# Shaping a helical minibinder against a MIP18 family-like protein

The target was a MIP18 family-like domain-containing protein from Lactobacillaceae, possibly one domain of a larger chain. Its site lay where a helix carrying acidic and hydrophobic side chains met a strand and nearby loops.

Target sequence: MVDEMKKTESTDELESLQDRILGQLSKVIDPELRVDLVNLGLIYGVSLEDKICTVKMTLTTMGCPISQMLEQLIQSALEQLPEIDQVKINLVWYPAWSPEKMSRTARMALGFYR

Starting minibinder, 66 residues: GPYEGLTEEEQQELLEELEKRIEELAEAGDEAAIRRIIEEVREVPELKYVADNLNFYFMLLKRRRQ

Here is the predicted structure of the unmutated complex.
């Protein structure tokens, strides 16, 4: 009984944190494409350990360095969460980004629909 | 089961394989199948981290489907 309640609370807490992280990342707009990082499909994962949030992500052009502006926007957004003191970015190139990773709305807005 | 006793490398390969499967199921609109996959992985305590990452990916895909 108690162990089951603890597992349920821990799962709910994890899902709540993941949702709030995604919510903050949805506020970060790529300055060139004018679409948030979640709808662009640039976010591949997050992990949190000891209040350090690592964002696994990519960019639309393989091998391109992440801009300092974008890094600061991500850091500022995630540091709003009390569980996060530091943000690290793990920039990866696999799987490669493609327009299919964007939301339908983002594809239509950027002209990839057709 | 098939998920027990995996090395760290095998766990990473499993995560990548299941992410592709979840993408396919999401494209088909089959969220119930996705939840079953995540719950099956959660039943293996050593794969908690894999299960948590799959859940995050599922939530991410839902936001991208809007």
């Amino acid at each position: 009984m108690v162990d089951e309640m603890k597992k349920t609370e821990s799962t709910d807490e994890l899902e709540s944190l993941q949702d709030r992280i995604l919510g903050q990342l949805s506020k970060v707009i790529d300055p060139e494409l004018r679409v948030d990082l979640v709808n662009l499909g640039l976010i591949y994962g997050v992990s949190l350990e000891d209040k350090i949030c690592t964002v696994k992500m990519t960019l639309t052009t393989m091998g391109c360095p992440i801009s300092q502006m974008l890094e600061q926007l991500i850091q500022s957004a995630l540091e709003q969460l009390p569980e996060i003191d530091q943000v690290k970015i793990n920039l990866v190139w696999y799987p490669a980004w493609s327009p299919e990773k964007m939301s339908r709305t983002a594809r239509m807005a950027l002209g990839f629909y057709r | 089961g098939p998920y027990e006793g995996l090395t760290e490398e095998e766990q990473q390969e499993l995560l990548e394989e299941l992410e592709k499967r979840i993408e396919e199921l999401a494209e088909a609109g089959d969220e119930a199948a996705i939840r079953r996959i995540i719950e099956e992985v959660r039943e293996v305590p050593e794969l908690k981290y894999v299960a948590d990452n799959l859940n995050f990916y599922f939530m991410l895909l839902k936001r991208r489907r809007q």

All structures and binding outcomes here were predicted by computation, and none was measured. Each candidate was made from, and compared with, the best design so far, called the parent. Edits always refer to the binder.

## The binder's third helix

The first candidate, p.Tyr49Glu + p.Tyr57Ala, removed two tyrosines: Tyr49 had no steady contact, and Tyr57 grazed target Tyr44. Computed binding went down, and no reliable pose emerged. Such sparse contacts did not explain the loss.

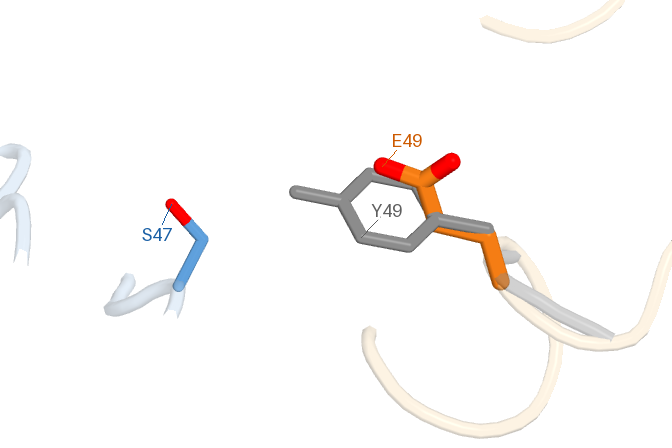
p.Tyr49Glu overlaid on the parent's pose near target Ser47, with the old side chain gray, the new one orange and target residues blue. Only one of the repeated predictions is pictured each time, with dashes for its possible hydrogen bonds; some don't hold up in repeat predictions, and the text doesn't count them.

In p.Asp52Glu + p.Arg63Asn, Asp52 had touched target Leu14 and Gln18, while Arg63 had formed a salt bridge with target Asp19 and rested against Leu22. Computed binding was essentially unchanged, and the parent stayed. Glu52 kept the old contacts, whereas Asn63 only brushed target Val38, Asn39 and Ser103. New backbone hydrogen bonds from the binder's end to target Arg104 and Thr105 may have offset the lost bridge.

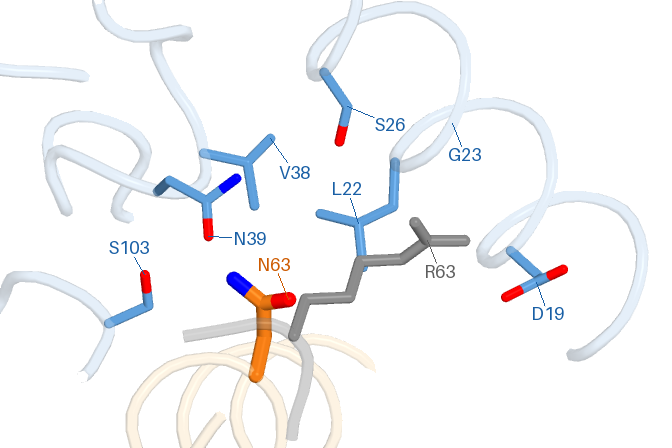
p.Arg63Asn among target Asp19, Leu22, Val38, Asn39 and Ser103.

Next, p.Met59Ser + p.Leu60Tyr changed Met59, which lay against target Gln18, Asp19 and Leu22, and Leu60, which met target Leu22 and Ile43. The pair was computed to be unfavorable and gave no dependable pose. Serine may have left a gap, or tyrosine may have crowded the patch.

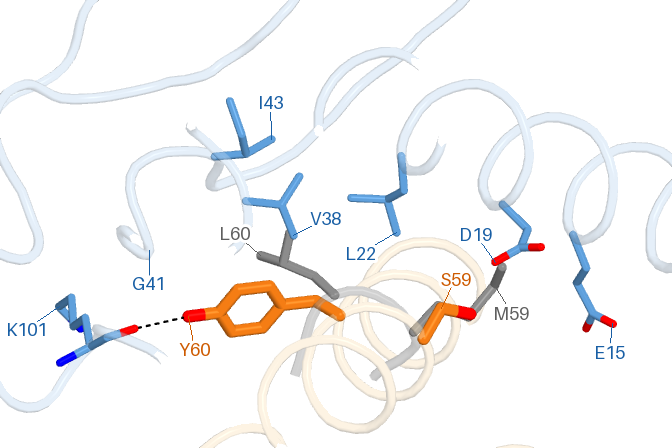
p.Met59Ser + p.Leu60Tyr near target Asp19, Leu22 and Ile43.

With p.Arg63Ser + p.Arg64Asn, the bridge to target Asp19 was edited together with Arg64, which touched target Val38 and hydrogen-bonded to the Lys101 backbone. Computed binding fell, leaving the placement uncertain. Two short, neutral side chains probably lacked the arginines' reach.

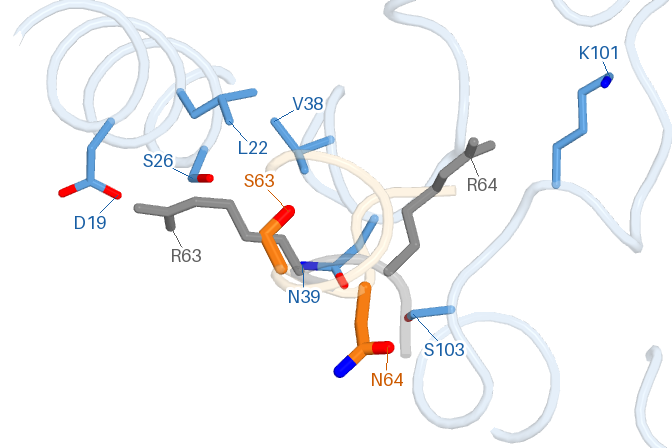
p.Arg63Ser + p.Arg64Asn overlaid on the parent's pose near target Asp19, Val38 and Lys101.

The candidate p.Glu39Arg + p.Leu60Lys altered Glu39, without steady contact on the second helix, and Leu60, beside target Leu22 and Ile43. Computed binding went up, and this became the parent. In a shifted pose, Lys60 lay against target Leu22 and Val38 and hydrogen-bonded to the Ile43 backbone. Lysine plausibly offered both a nonpolar stem and a donor tip. Arg39 made no steady contact, but its added positive charge could also have suited this acidic target.

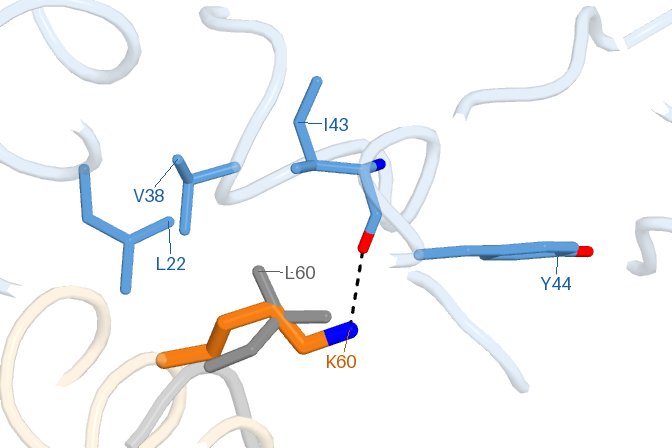
p.Leu60Lys beside target Leu22, Val38 and Ile43.

Then came p.Phe56Trp + p.Arg64Gln. Phe56 nestled among target Gln18, Leu22 and Ile43 through Val46, and Arg64 now hydrogen-bonded to the target's Met102 backbone. The candidate was computed to be strongly unfavorable, with no credible pose. Tryptophan may have been too large for the hollow, although losing the arginine could also have mattered.

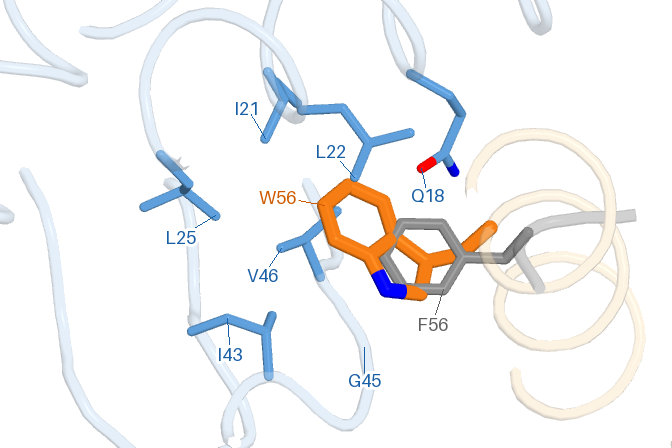
p.Phe56Trp among target Gln18, Leu22, Ile43 and Val46.

## The flanks of the central patch

On the first helix, p.Gln12Glu changed a residue resting against target Tyr94 and Pro95. Computed binding went down, and Glu12 held no steady contact. An aromatic ring and a proline presumably offered the new charge no partner.

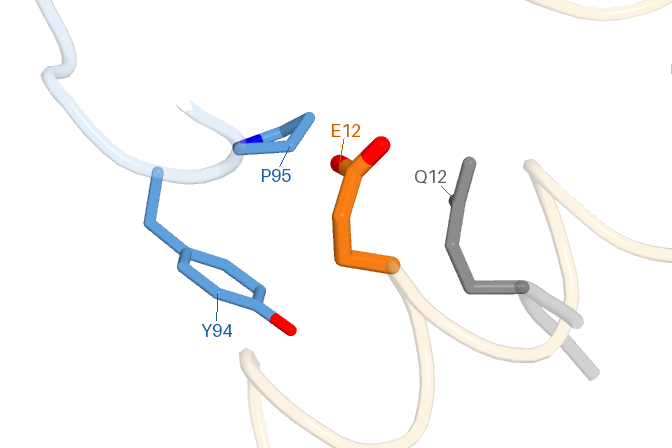
p.Gln12Glu near target Tyr94 and Pro95.

In p.Ala26Val + p.Asn55Ala, Ala26 had no steady contact, while Asn55 hydrogen-bonded to target Glu15. Computed binding rose sharply, making this the new parent. The pose moved again: Ala55 settled against target Leu14, binder Arg35 formed a salt bridge with target Glu15, and binder Gln12 hydrogen-bonded to target Lys56. A small, helix-favoring alanine may have allowed a closer fit, though Val26, still away from the target, could have helped within the fold.

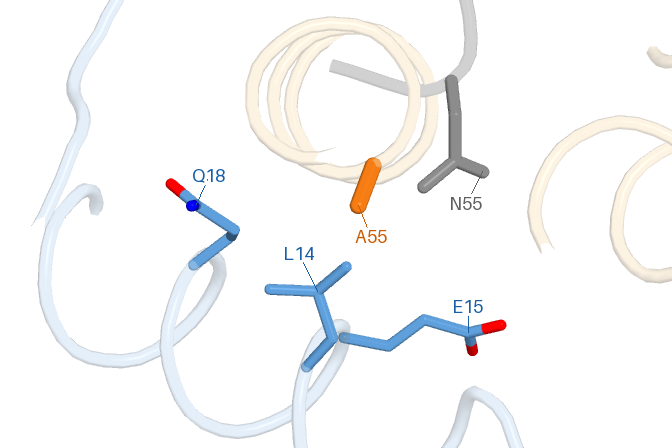
p.Asn55Ala near target Leu14, Glu15 and Gln18.

The single edit p.Ala51Leu enlarged a residue that just reached target Leu14. It was computed to be very unfavorable. Leu51 found no steady contact, binder Arg42 left target Leu14, and binder Gln12 and Tyr49 lost their hydrogen bonds to target Lys56. The added bulk probably disturbed how the helices sat.

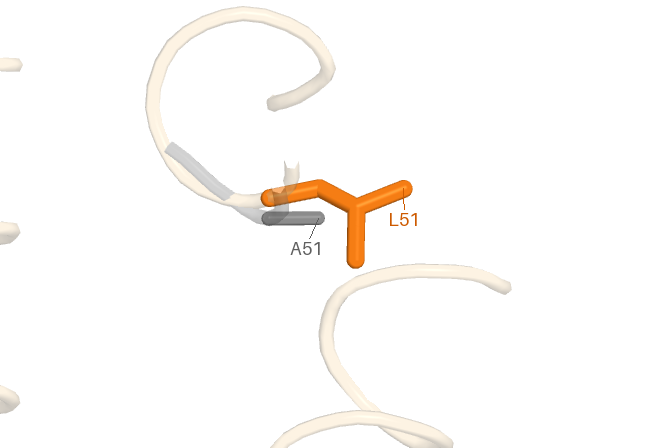
p.Ala51Leu, with the parent overlaid on the new pose and no target residue close enough to draw.

For p.Tyr49Leu + p.Asp52Glu, the old residues had hydrogen-bonded to the target, Tyr49 to Lys56 and Asp52 through a backbone bond with Gln18. Computed binding dropped steeply. The pose shifted, neither new residue kept a steady contact, and binder Arg35 lost target Glu15. Glu52 had been tolerated in an earlier pairing, so either Leu49 or the altered docking may have made the difference.

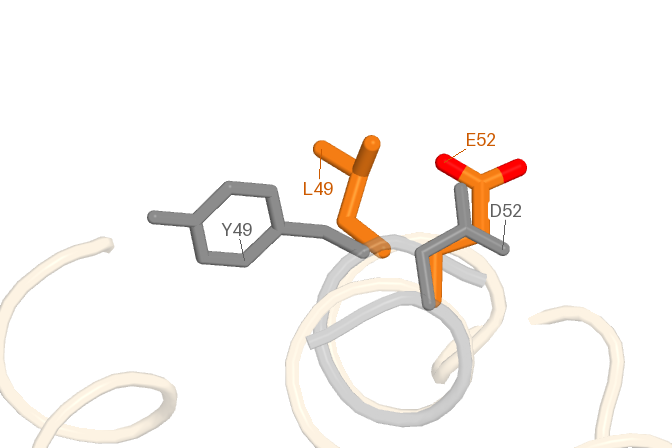
p.Tyr49Leu + p.Asp52Glu, with the parent overlaid on the new pose and no target residue close enough to draw.

## The polar rim

Tested alone, p.Arg63Asn replaced the arginine that lay against target Leu22 and held Asp19 by a salt bridge and a backbone hydrogen bond. The edit was computed to be highly unfavorable, and no reliable pose remained. This docking apparently depended on the long cation, whereas the starting design had found substitute contacts.

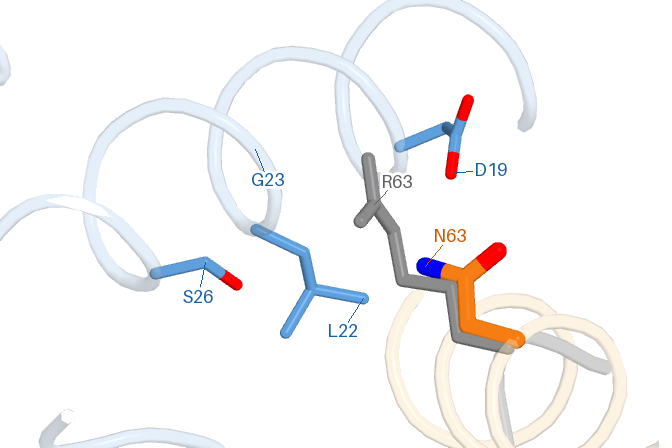
p.Arg63Asn overlaid on the parent's pose near target Asp19 and Leu22.

The edit p.Gln12Glu returned, with Gln12 now hydrogen-bonded to target Lys56. Computed binding went up, and the candidate became the parent. Glu12 formed a salt bridge with that lysine, while binder Tyr49 gave up its bond to it. The same edit had lowered computed binding beside target Tyr94, so its value seemed to depend on facing a positive charge.

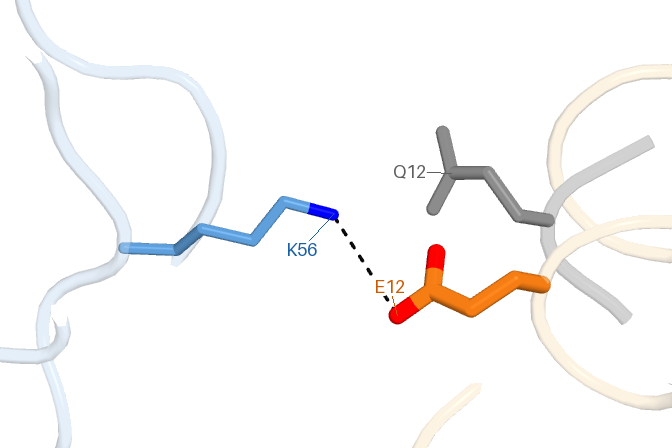
p.Gln12Glu beside target Lys56.

In p.Glu8Pro + p.Tyr49Pro, Glu8 had no steady contact and Tyr49 rested on target Ser47. Computed binding held about level, so the parent was kept. Pro8 stayed clear of the target and Pro49 only skimmed Ser47, suggesting that neither old side chain contributed much here.

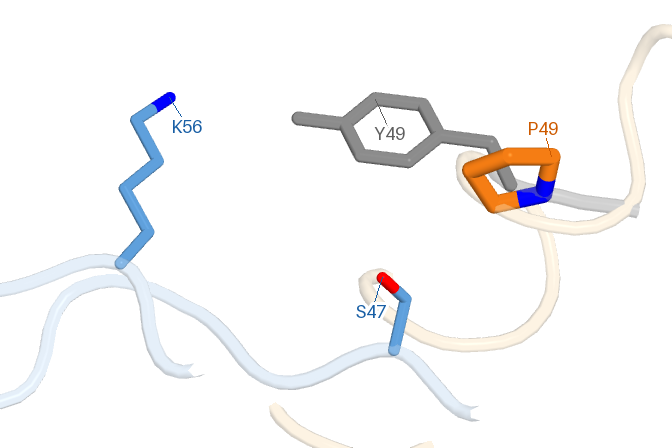
p.Tyr49Pro near target Ser47 and Lys56.

The candidate p.Gly1Ser + p.Tyr49Pro paired the same tyrosine edit with one at the binder's uninvolved N terminus. This was computed to be roughly neutral and was not retained. Ser1 gained no steady contact, and Pro49 again grazed target Ser47.

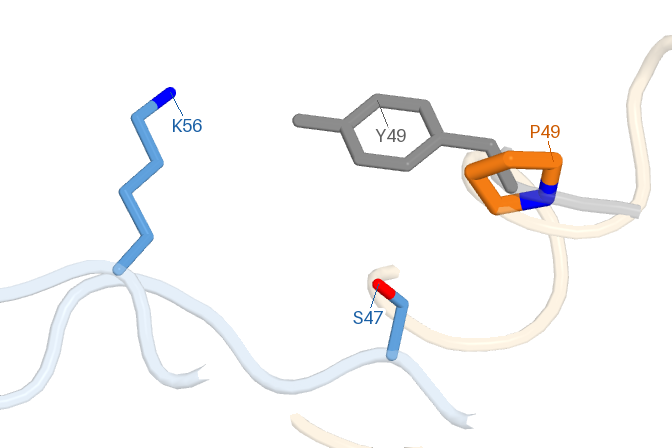
p.Tyr49Pro, from the candidate with p.Gly1Ser, near target Ser47 and Lys56.

On the second helix, p.Arg35Asn removed the side chain that leaned on target Glu15 and formed a salt bridge with it. Computed binding went far down, without a trustworthy pose. Asparagine was likely too short, and lacked the charge, to hold that glutamate.

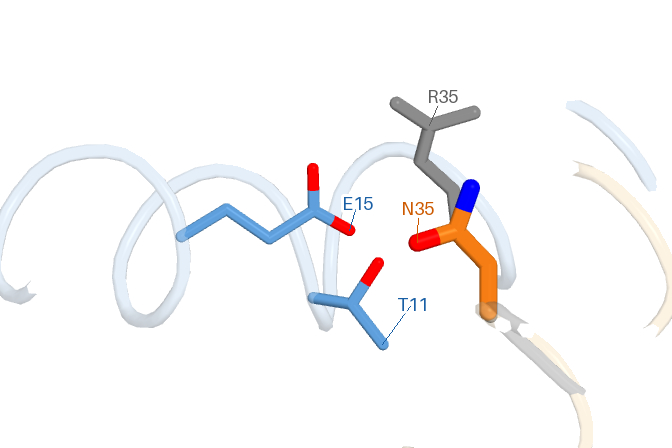
p.Arg35Asn overlaid on the parent's pose near target Thr11 and Glu15.

## Along the target's strand and adjoining helix

Two conservative edits, p.Phe56Tyr + p.Lys60Arg, addressed the ring between target Leu22 and Val46 and the lysine bonded to the target's Ile43 backbone. Together they were computed to be severely unfavorable, and the pose became uncertain. A buried hydroxyl or arginine's broader tip may have fitted poorly; the pairing could not distinguish them.

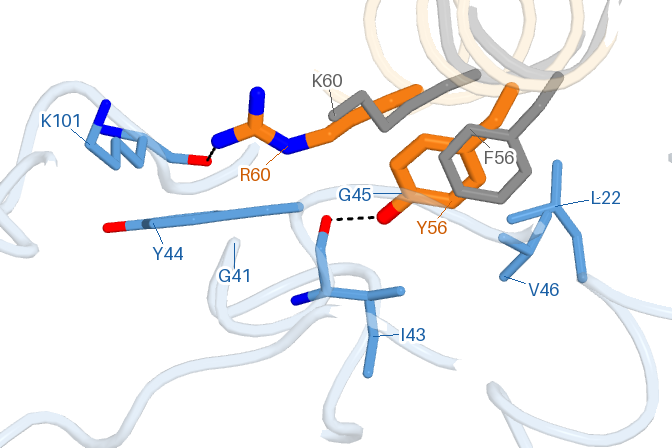
p.Phe56Tyr + p.Lys60Arg near target Leu22, Ile43 and Val46.

By itself, p.Tyr49Pro replaced the ring lying on target Ser47. Computed binding scarcely moved, and the parent stood. Pro49 made only a glancing contact, so the ring appeared dispensable once Glu12 held target Lys56. Proline is often tolerated near the start of a helix.

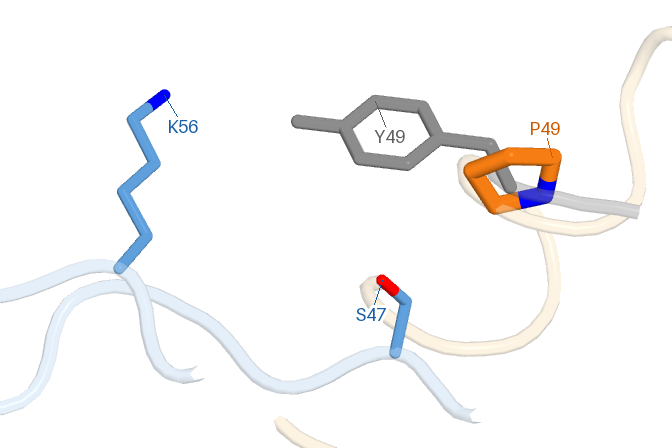
p.Tyr49Pro as a single edit, near target Ser47 and Lys56.

In p.Lys48His + p.Asn53Asp, both old residues hydrogen-bonded to the target's strand backbone, Lys48 at Leu48 and Asn53 at Val46. Computed binding fell heavily, and no convincing pose was found. Histidine has less reach than lysine, and aspartate cannot donate a hydrogen bond as asparagine can, so either edit might have loosened this edge.

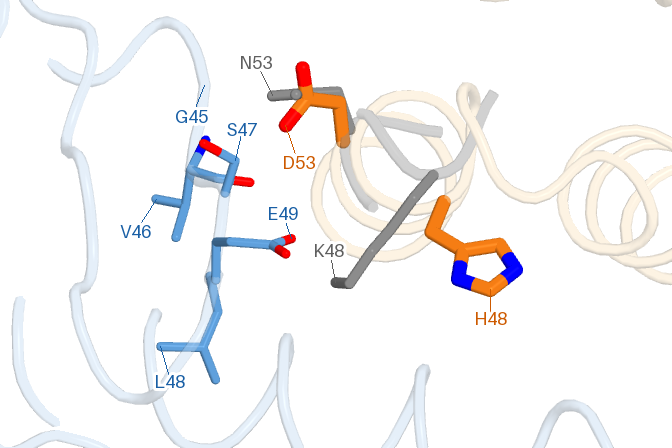
p.Lys48His + p.Asn53Asp overlaid on the parent's pose along target Gly45 to Glu49.

The candidate p.Glu12Gln + p.Ile38Ala changed the glutamate bridging to target Lys56 and the isoleucine resting on target Thr11. It was computed to be markedly unfavorable, with no dependable pose. The previous parent had docked with Gln12 and differed from this candidate only at position 38, so losing isoleucine's bulk probably added to the cost of the missing bridge.

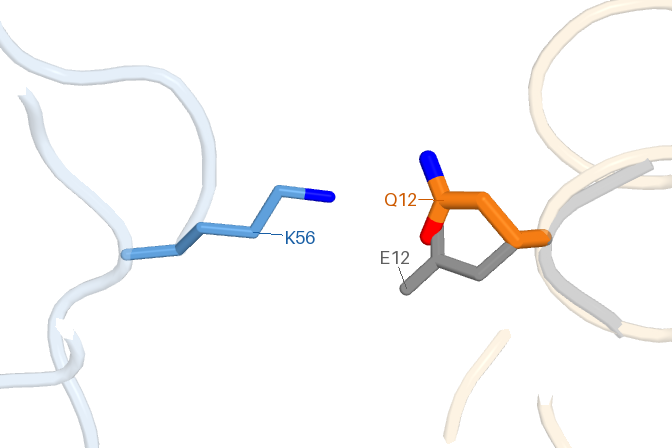
p.Glu12Gln overlaid on the parent's pose near target Lys56.

## The interface as a whole

The best design carried p.Gln12Glu + p.Ala26Val + p.Glu39Arg + p.Asn55Ala + p.Leu60Lys. Its computed binding was far above that of the start, with a confidently predicted interface.

Final sequence: GPYEGLTEEEQEELLEELEKRIEELVEAGDEAAIRRIIREVREVPELKYVADNLAFYFMKLKRRRQ

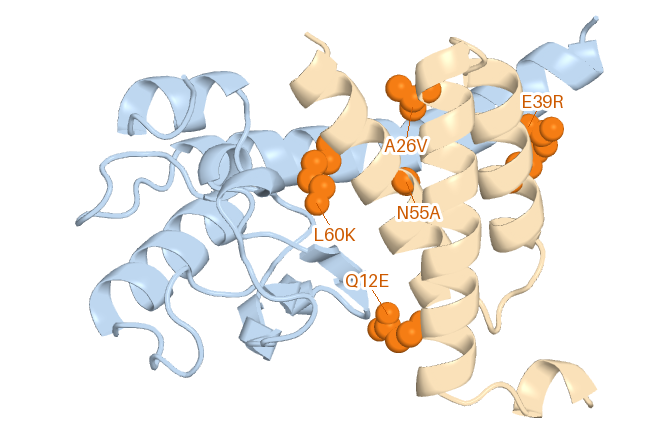
The whole final complex, with the target pale blue, the binder pale orange and side chains differing from the start as orange spheres.

The predictions favored a hydrophobic center: binder Phe56 among target Leu22, Ile43 and Val46, with Met59 alongside on the target's helix. Near target Leu14 they favored small residues, binder Ala51 and Ala55, and against target Thr11 the bulkier binder Ile38.

Around this center, they favored long side chains of complementary charge: binder Arg35 for target Glu15, Arg63 for target Asp19, and Glu12 for target Lys56 once the pose brought them together. Binder Lys48, Asp52, Asn53, Lys60 and Arg64 supplied hydrogen bonds to the target's backbone, although these were edited only in pairs.

The predictions argued against shortening the bridging arginines, enlarging position 51, or placing an acid where it had no partner. Larger rings at 56 also fared poorly, though always beside a second edit. Binder positions 1, 8 and 49 accepted the substitutions tried in the final pose, with no computed gain.